Client: A loop proline sits at the heart of this site, on an ABM domain-containing protein from Pseudomonadota. The binder is a nanobody.

Target: MFTTLAEVEIGDLGQFLSIFATDGRMKREAHGSLGAEVLSAVDGPDRVMVLIDWRDEDAYNAFLADPSVPPTMARGGAKGRPRFTPMKRAGRFAA

Starting binder: QVQLQESGGGLVQPGGSLRLSCAASGFTINDYWMYWVRQAPEKGLEWVSTIKPGSNKTYYKDSVKGRFTVSRDNAKNTLYLQMNSLKPEDAAQYYCAKKLGPDGDGWTDIDGDIYRGQGTQVTVSS

The predicted pose of the binder on its target:
Amino acid sequence: MFTTLAEVEIGDLGQFLSIFATDGRMKREAHGSLGAEVLSAVDGPDRVMVLIDWRDEDAYNAFLADPSVPPTMARGGAKGRPRFTPMKRAGRFAA
Amino acid sequence: QVQLQESGGGLVQPGGSLRLSCAASGFTINDYWMYWVRQAPEKGLEWVSTIKPGSNKTYYKDSVKGRFTVSRDNAKNTLYLQMNSLKPEDAAQYYCAKKLGPDGDGWTDIDGDIYRGQGTQVTVSS
Repeated sequence: MFTTLAEVEIGDLGQFLSIFATDGRMKREAHGSLGAEVLSAVDGPDRVMVLIDWRDEDAYNAFLADPSVPPTMARGGAKGRPRFTPMKRAGRFAA
Repeated sequence: QVQLQESGGGLVQPGGSLRLSCAASGFTINDYWMYWVRQAPEKGLEWVSTIKPGSNKTYYKDSVKGRFTVSRDNAKNTLYLQMNSLKPEDAAQYYCAKKLGPDGDGWTDIDGDIYRGQGTQVTVSS
């Protein structure tokens, strides 16, 4: 499993989530995404942070190399290329 | 002046094979992310495969993995797509495409950060 944090400015959270859950999901599933979580700061609603789990690093790199992905994100109101950061899930804790 | 000229399309039966070629001029294909994309009637442009500049690293849409192979011949400045075990759903106009900038991670910018040729038609008889 390979995890990335994607950070991107957006125009509208509702528009973003609508595409993320439909056409965007199709792109992530086509590239072996295992799931995703979307976060938006309470005082910064024009930006999302997305944790995405991939089957492996090759799946993530294939997603980046698919030229149909950026237009799909643009339909969701994404303002430019997301910043992708490889992440390690260091732990999950109760309370 | 950048040009991409695709060839090698045609009519094949299901299970057949075709080899598509894309002759490039005006740039060195090994310096750029190169793609094969396709478009069937009433559908949008669909990604098929990518080859990384300066390496043999390749990427494929899941439905074509194991059947299609992208490669390049740097001496001929030509990109290839070997298509085996063709299915009716593979029928489309196939385009060779070049990423506009030579950056390192393959991401295309919004609204067609790619240049594509005129395409070659692949038809699979039912």

How do they meet?

Consultant: The structures are predictions, and every change in binding is computed from them rather than measured. Numbering runs sequentially along each chain, with no antibody scheme. That proline, target Pro67, lies against binder Tyr35, Trp47, Thr108 and Ile114. The binder's CDR2 loop covers the target helix from Asp58 to Ala65, while CDR3 reaches target Pro70, Arg81 and Phe84.

Client: Round 1 is G101E/W107Y/T108V, in CDR3. Binder Gly101 has no steady contact, Thr108 meets target Pro67, and binder Trp107 lies against target Leu64, Val69, Pro70, Met73, Arg81, Pro82 and Phe84. With these mutations, would the binder hold on more firmly?

Consultant: Yes, more firmly in the prediction, and this becomes the running best. Binder Tyr107 keeps much of that packing and forms a backbone hydrogen bond with target Leu64. Binder Val108 only grazes the target, and Glu101 stays clear. Binder Asp109 gains target Pro70 and Pro71, and binder Ile110 gains a backbone hydrogen bond with target Pro67. The loop may sit better, though no single mutation can take the credit.

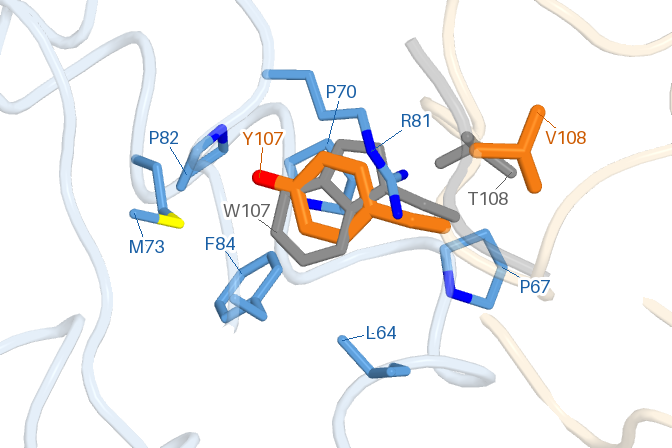
W107Y/T108V near target Leu64, Pro67, Pro70 and Arg81, with old side chains gray, new ones orange and target residues blue. Each close-up shows one of several predicted models, with close polar atoms joined by dashes; only those that persist from model to model count as bonds in the text.

Client: Round 2 is K57Y, in CDR2, where binder Lys57 forms a salt bridge with target Asp58. Is that bad news for binding?

Consultant: Yes, predicted binding suffers, so lysine stays. The tyrosine finds no steady contact, and losing the charge pair is the likely cost.

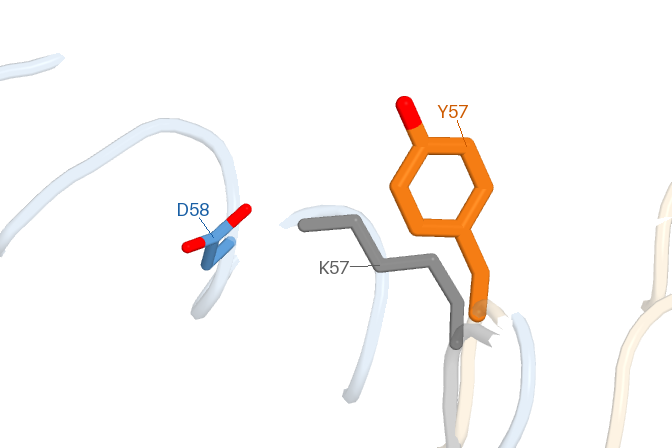
K57Y beside target Asp58.

Client: Binder Tyr59, in CDR2, rests on target Asn61, Ala62 and Ala65. Will Y59S, in round 3, let the binder engage more strongly?

Consultant: No, far less strongly, by prediction. The variant has no reliable pose. A broad ring can cover the helix's small alanines, and serine is probably too short to do so.

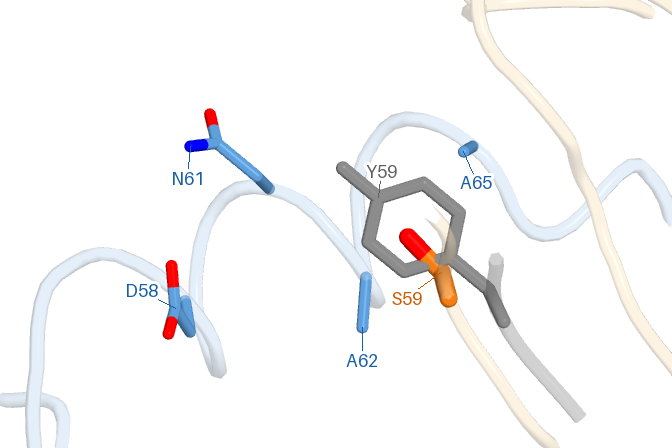
Y59S beside target Asp58, Asn61, Ala62 and Ala65.

Client: Round 4 is W33L/Y59L/D109P. Binder Trp33, in CDR1, grazes target Ala65; binder Tyr59 covers the helix, and Asp109 meets target Pro70 and Pro71. Say what this does to the interaction.

Consultant: It greatly loosens the modelled interaction, and no dependable pose emerges. Losing the tyrosine ring could explain that, and proline might also distort CDR3.

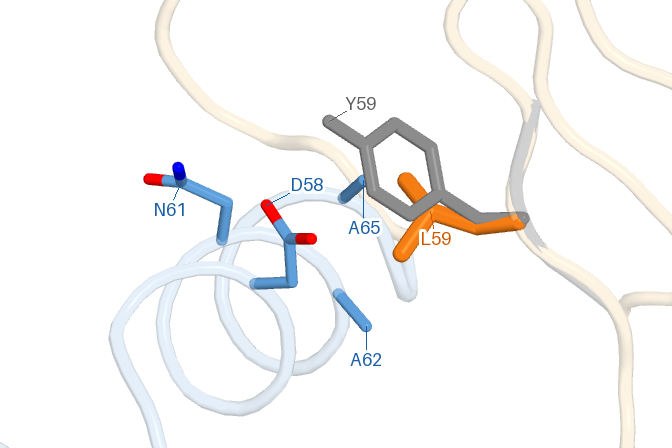
Y59L, laid onto the earlier design's pose, near target Asn61, Ala62 and Ala65.

Client: Round 5 is T50F/Y59R. Binder Thr50, in CDR2, touches target Ala65 and hydrogen-bonds to its backbone, while binder Tyr59 covers the same helix. Tighter or looser?

Consultant: Far looser, the prediction says, with no trustworthy placement. Phenylalanine cannot make that side-chain hydrogen bond, and arginine may suit the alanines poorly, but their effects aren't separated.

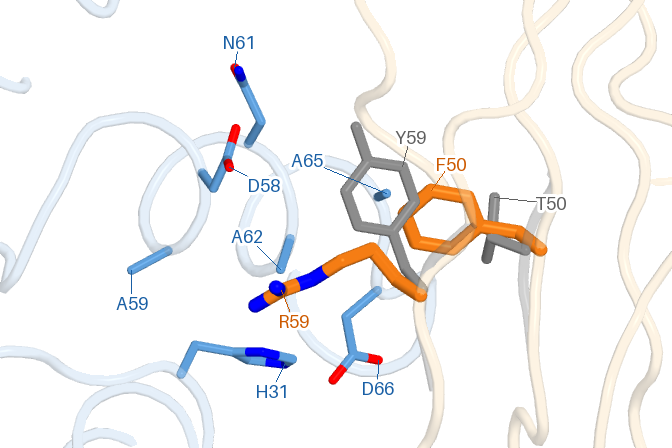
T50F/Y59R, laid onto the earlier design's pose, near target Asn61, Ala62, Ala65 and Asp66.

Client: Round 6 is K99S. Binder Lys99, in CDR3, has no steady target contact. With serine there, would the binder hold on more firmly?

Consultant: Yes, it is expected to, and K99S joins the running best. The serine has no steady contact either, though binder Asp111 now meets target Pro71. An indirect effect on the loop's shape is plausible.

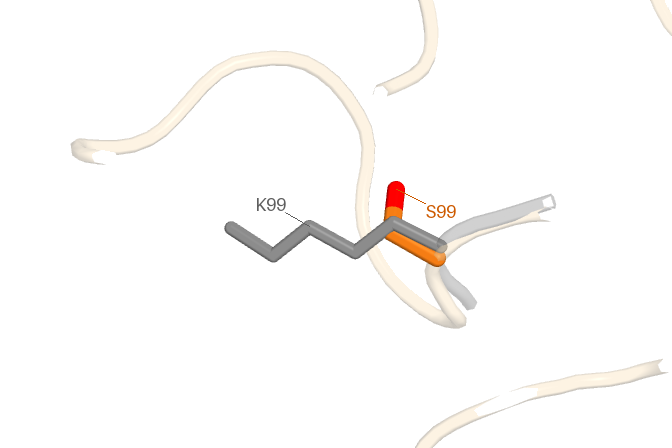
K99S, with no target residue close enough to be drawn.

Client: Round 7 is T50N/D109L/I110L. Binder Thr50 bonds to target Ala65, binder Asp109 meets target Pro70 and Pro71, and binder Ile110 both touches and bonds to target Pro67. Is this bad news?

Consultant: Yes, computed binding suffers badly. Binder Asn50 keeps the hydrogen bond but loses the packing. Both leucines still meet their prolines, but the backbone bond to target Pro67 goes, as does binder Trp47's contact with target His31. Several changes may share the blame.

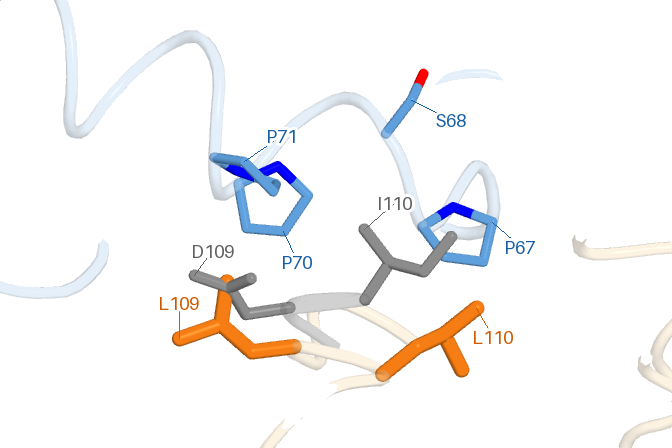
D109L/I110L beside target Pro67, Ser68, Pro70 and Pro71.

Client: Round 8 is I110L alone, changing that isoleucine on target Pro67. Will the binder engage more strongly?

Consultant: No, less strongly in the model, so isoleucine stays. Leucine keeps both bond and packing, and adds target Ser68. The contacts don't explain the drop.

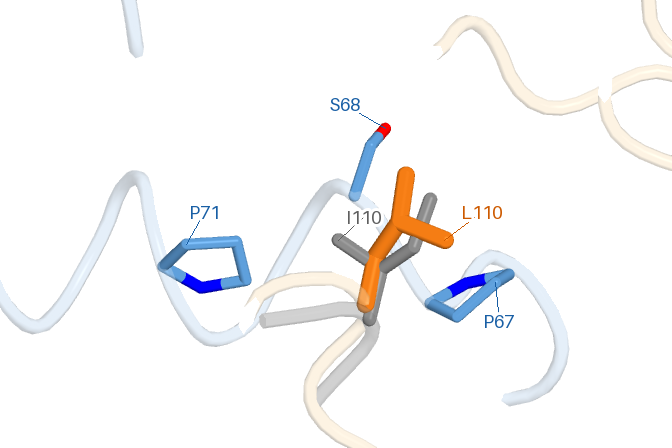
I110L beside target Pro67, Ser68 and Pro71.

Client: Round 9 is V108F/G112T, in CDR3. Binder Val108 brushes target Pro67 and Pro70, and binder Gly112 has no steady contact. What does this do to the interaction?

Consultant: It tightens the predicted interaction, and both mutations enter the running best. Binder Phe108 lightly touches target Leu64, Pro67 and Pro70, while binder Thr112 stays clear and Asp111 loses its packing on target Pro71. Such light contacts leave the gain unexplained, and either mutation could be responsible.

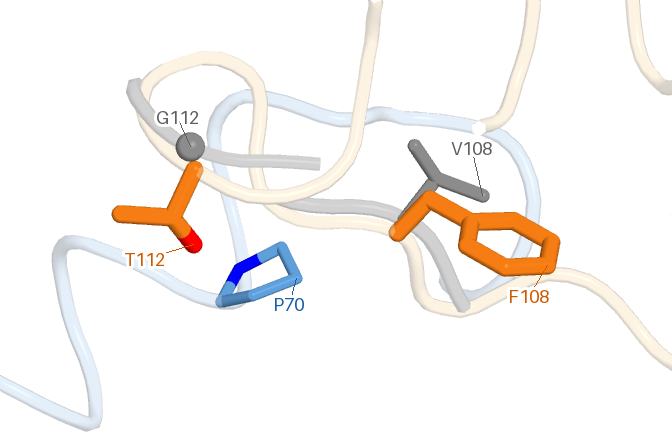
V108F/G112T near target Pro70.

Client: Round 10 is Y107I/D109M. Binder Tyr107 bonds to target Leu64 and lies against it, Pro70, Arg81, Pro82 and Phe84; binder Asp109 meets target Pro70 and Pro71. Tighter or looser?

Consultant: Much looser, as computed, and without a credible pose. Isoleucine may fail to span the patch the ring covers, though losing the aspartate could be enough.

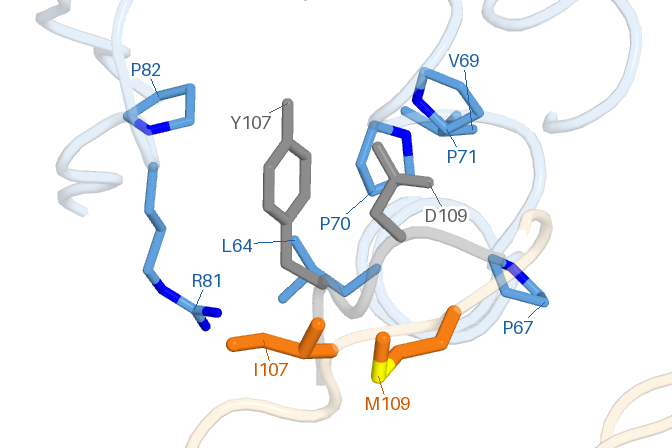
Y107I/D109M, laid onto the earlier design's pose, near target Leu64, Pro70, Pro71 and Arg81.

Client: Round 11 is Y59F/G106D/D109I. Binder Tyr59 covers the helix, Gly106 skims target Leu64 and Arg81, and binder Asp109 meets the proline pair. Would this variant hold on more firmly?

Consultant: No, far less firmly by prediction, and its placement is uncertain. Phenylalanine keeps the ring, but with the CDR3 mutations alongside, this doesn't show that the tyrosine hydroxyl matters.

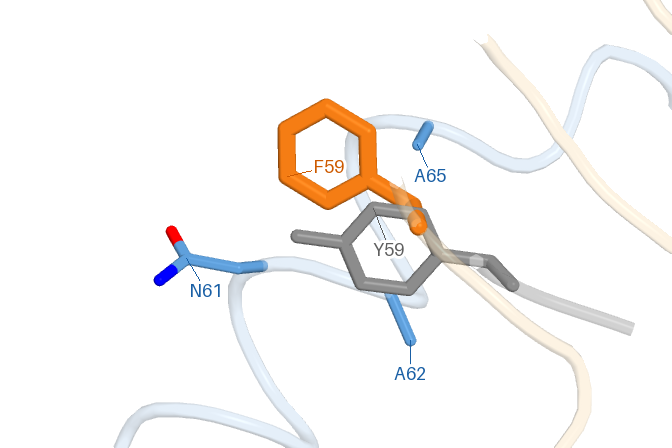
Y59F beside target Asn61, Ala62 and Ala65.

Client: Round 12 is T50S/Y59I/D109Y, changing binder Thr50 and Tyr59 on the target helix and binder Asp109 on the proline pair. Bad news for binding?

Consultant: Yes, expected binding falls sharply, leaving no settled pose. Serine could in principle keep threonine's hydrogen bond, so the other mutations seem likelier causes.

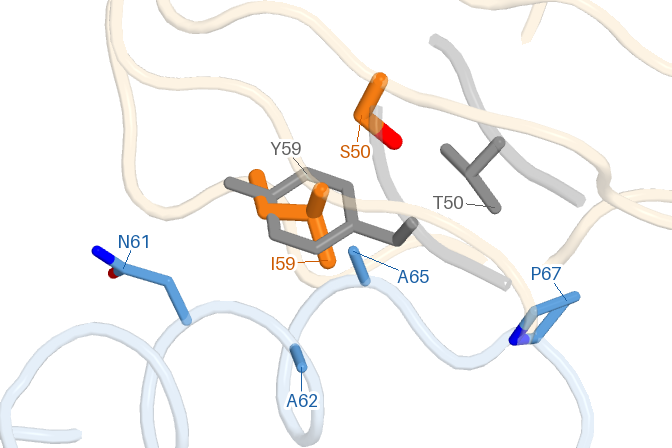
T50S/Y59I near target Asn61, Ala62, Ala65 and Pro67.

Client: Round 13 is D109L alone, replacing the aspartate against target Pro70 and Pro71. Will it let the binder engage more strongly?

Consultant: No, far less strongly in the prediction, with no reliable pose. Leucine looks a natural partner for proline rings, yet this mutation alone causes a large loss. Aspartate may help shape CDR3 or suit a partly exposed position, and its removal could account for much of the earlier combined losses.

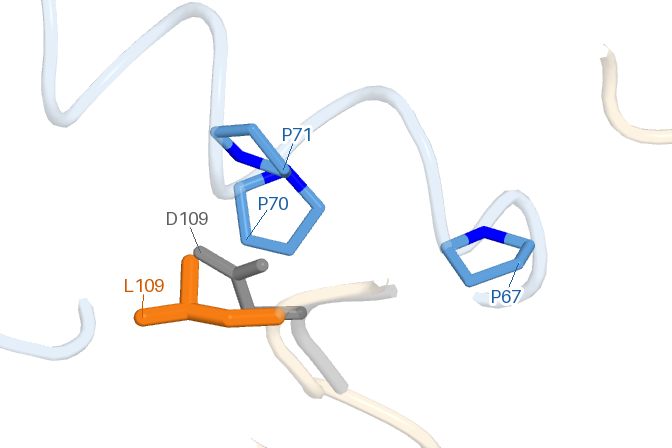
D109L beside target Pro67, Pro70 and Pro71.

Client: Round 14 is D111E. Binder Asp111, in CDR3, only just reaches target Pro71. Say what happens to the interaction.

Consultant: Nothing notable; the modelled interaction holds, and the running best keeps aspartate. Glutamate makes no steady contact, suggesting that this light touch contributes little.

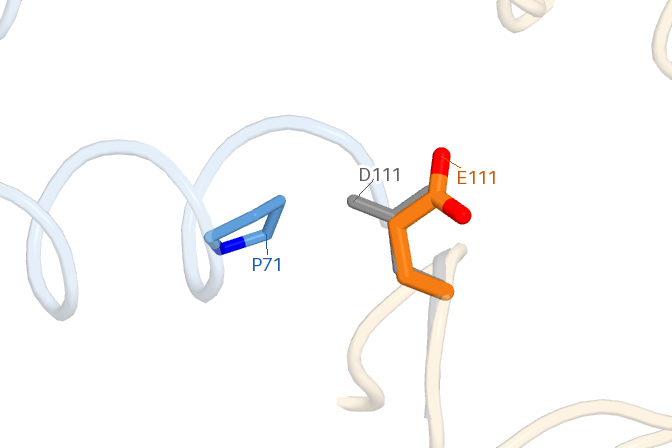
D111E near target Pro71.

Client: Round 15 is Y59L/F108I/D109E. Binder Tyr59 covers the helix, Phe108 brushes target Leu64, Pro67 and Pro70, and binder Asp109 meets the proline pair. Tighter or looser?

Consultant: Far looser in the model, which cannot place the binder with confidence. Keeping the negative charge doesn't rescue this combination, though the missing rings prevent a verdict on glutamate itself.

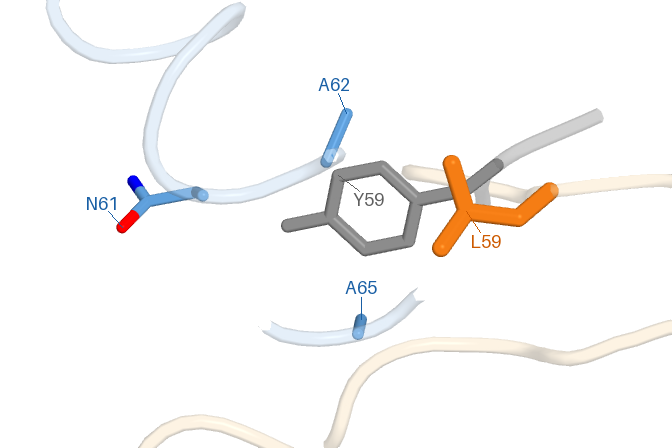
Y59L beside target Asn61, Ala62 and Ala65.

Client: Round 16 is K57G/D105Y/D109Y. Binder Lys57 and Asp105 form salt bridges with target Asp58 and Arg81 respectively, and binder Asp109 meets the proline pair. Would the binder hold on more firmly this way?

Consultant: No, it is predicted to hold far less firmly, with no convincing pose. Neither salt bridge is possible now, which probably compounds the loss of binder Asp109.

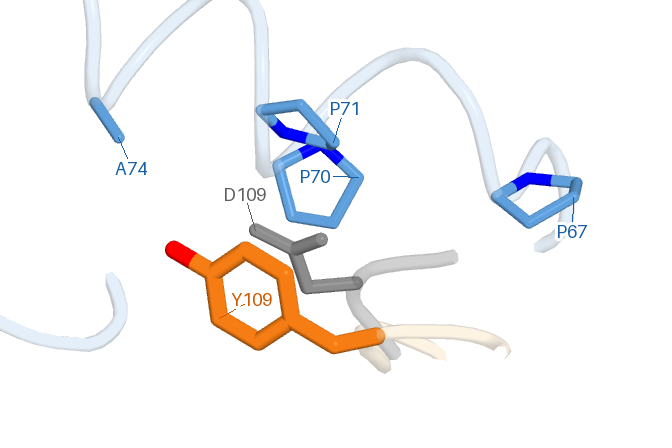
D109Y beside target Pro67, Pro70, Pro71 and Ala74.

Client: Round 17 is Y107M/D109L. Binder Tyr107 fills the patch around target Leu64 and Pro82, and binder Asp109 meets the proline pair. Is that bad news?

Consultant: Yes, computed binding suffers heavily, and the pose is unresolved. D109L does that alone, so little can be inferred about methionine.

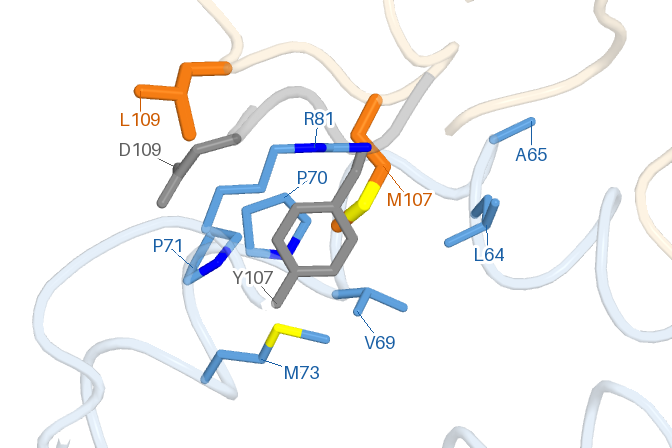
Y107M/D109L near target Leu64, Pro70, Pro71, Met73 and Arg81.

Client: Which design is best overall?

Consultant: The one from round 9, carrying K99S/G101E/W107Y/T108F/G112T relative to the start. Its predicted binding is far better than the starting binder's, and its interface is modelled with confidence.

Final binder: QVQLQESGGGLVQPGGSLRLSCAASGFTINDYWMYWVRQAPEKGLEWVSTIKPGSNKTYYKDSVKGRFTVSRDNAKNTLYLQMNSLKPEDAAQYYCAKSLEPDGDGYFDIDTDIYRGQGTQVTVSS

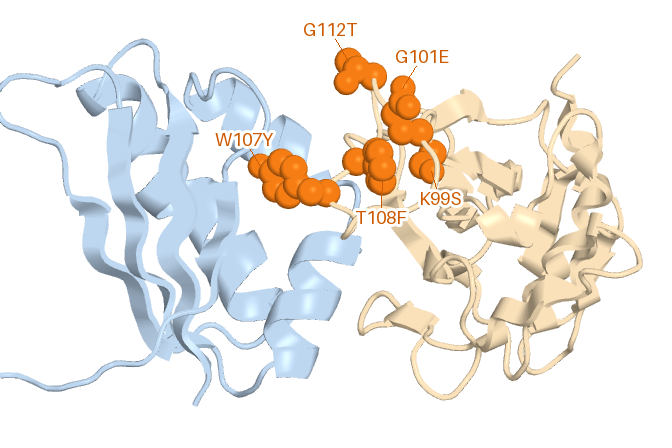
The whole final complex, with the target pale blue, the binder pale orange and side chains that differ from the start as orange spheres.

Client: So what does this target want from a binder?

Consultant: Along the target helix, the predictions favor binder Tyr59's broad ring over target Asn61, Ala62 and Ala65, and binder Lys57's positive charge opposite target Asp58. At the prolines, they favor binder Asp109 against target Pro70 and Pro71, and binder Ile110 on target Pro67. Single mutations support each of these choices.

Other predicted contacts look worth keeping, though none is tested alone: binder Thr50's hydroxyl at target Ala65, binder Asp105's negative charge at target Arg81, binder Tyr107's ring between target Leu64 and Phe84, and the binder's aromatic Tyr35 and Trp47 on target Pro67.

The predictions argue against shrinking binder Tyr59 to serine, giving up Lys57's salt bridge, or putting leucine at binder 109 or 110 merely because prolines are nonpolar. They favor keeping those anchors and varying CDR3 positions with little direct contact, as with serine at binder 99 and the pairing of Phe108 with Thr112.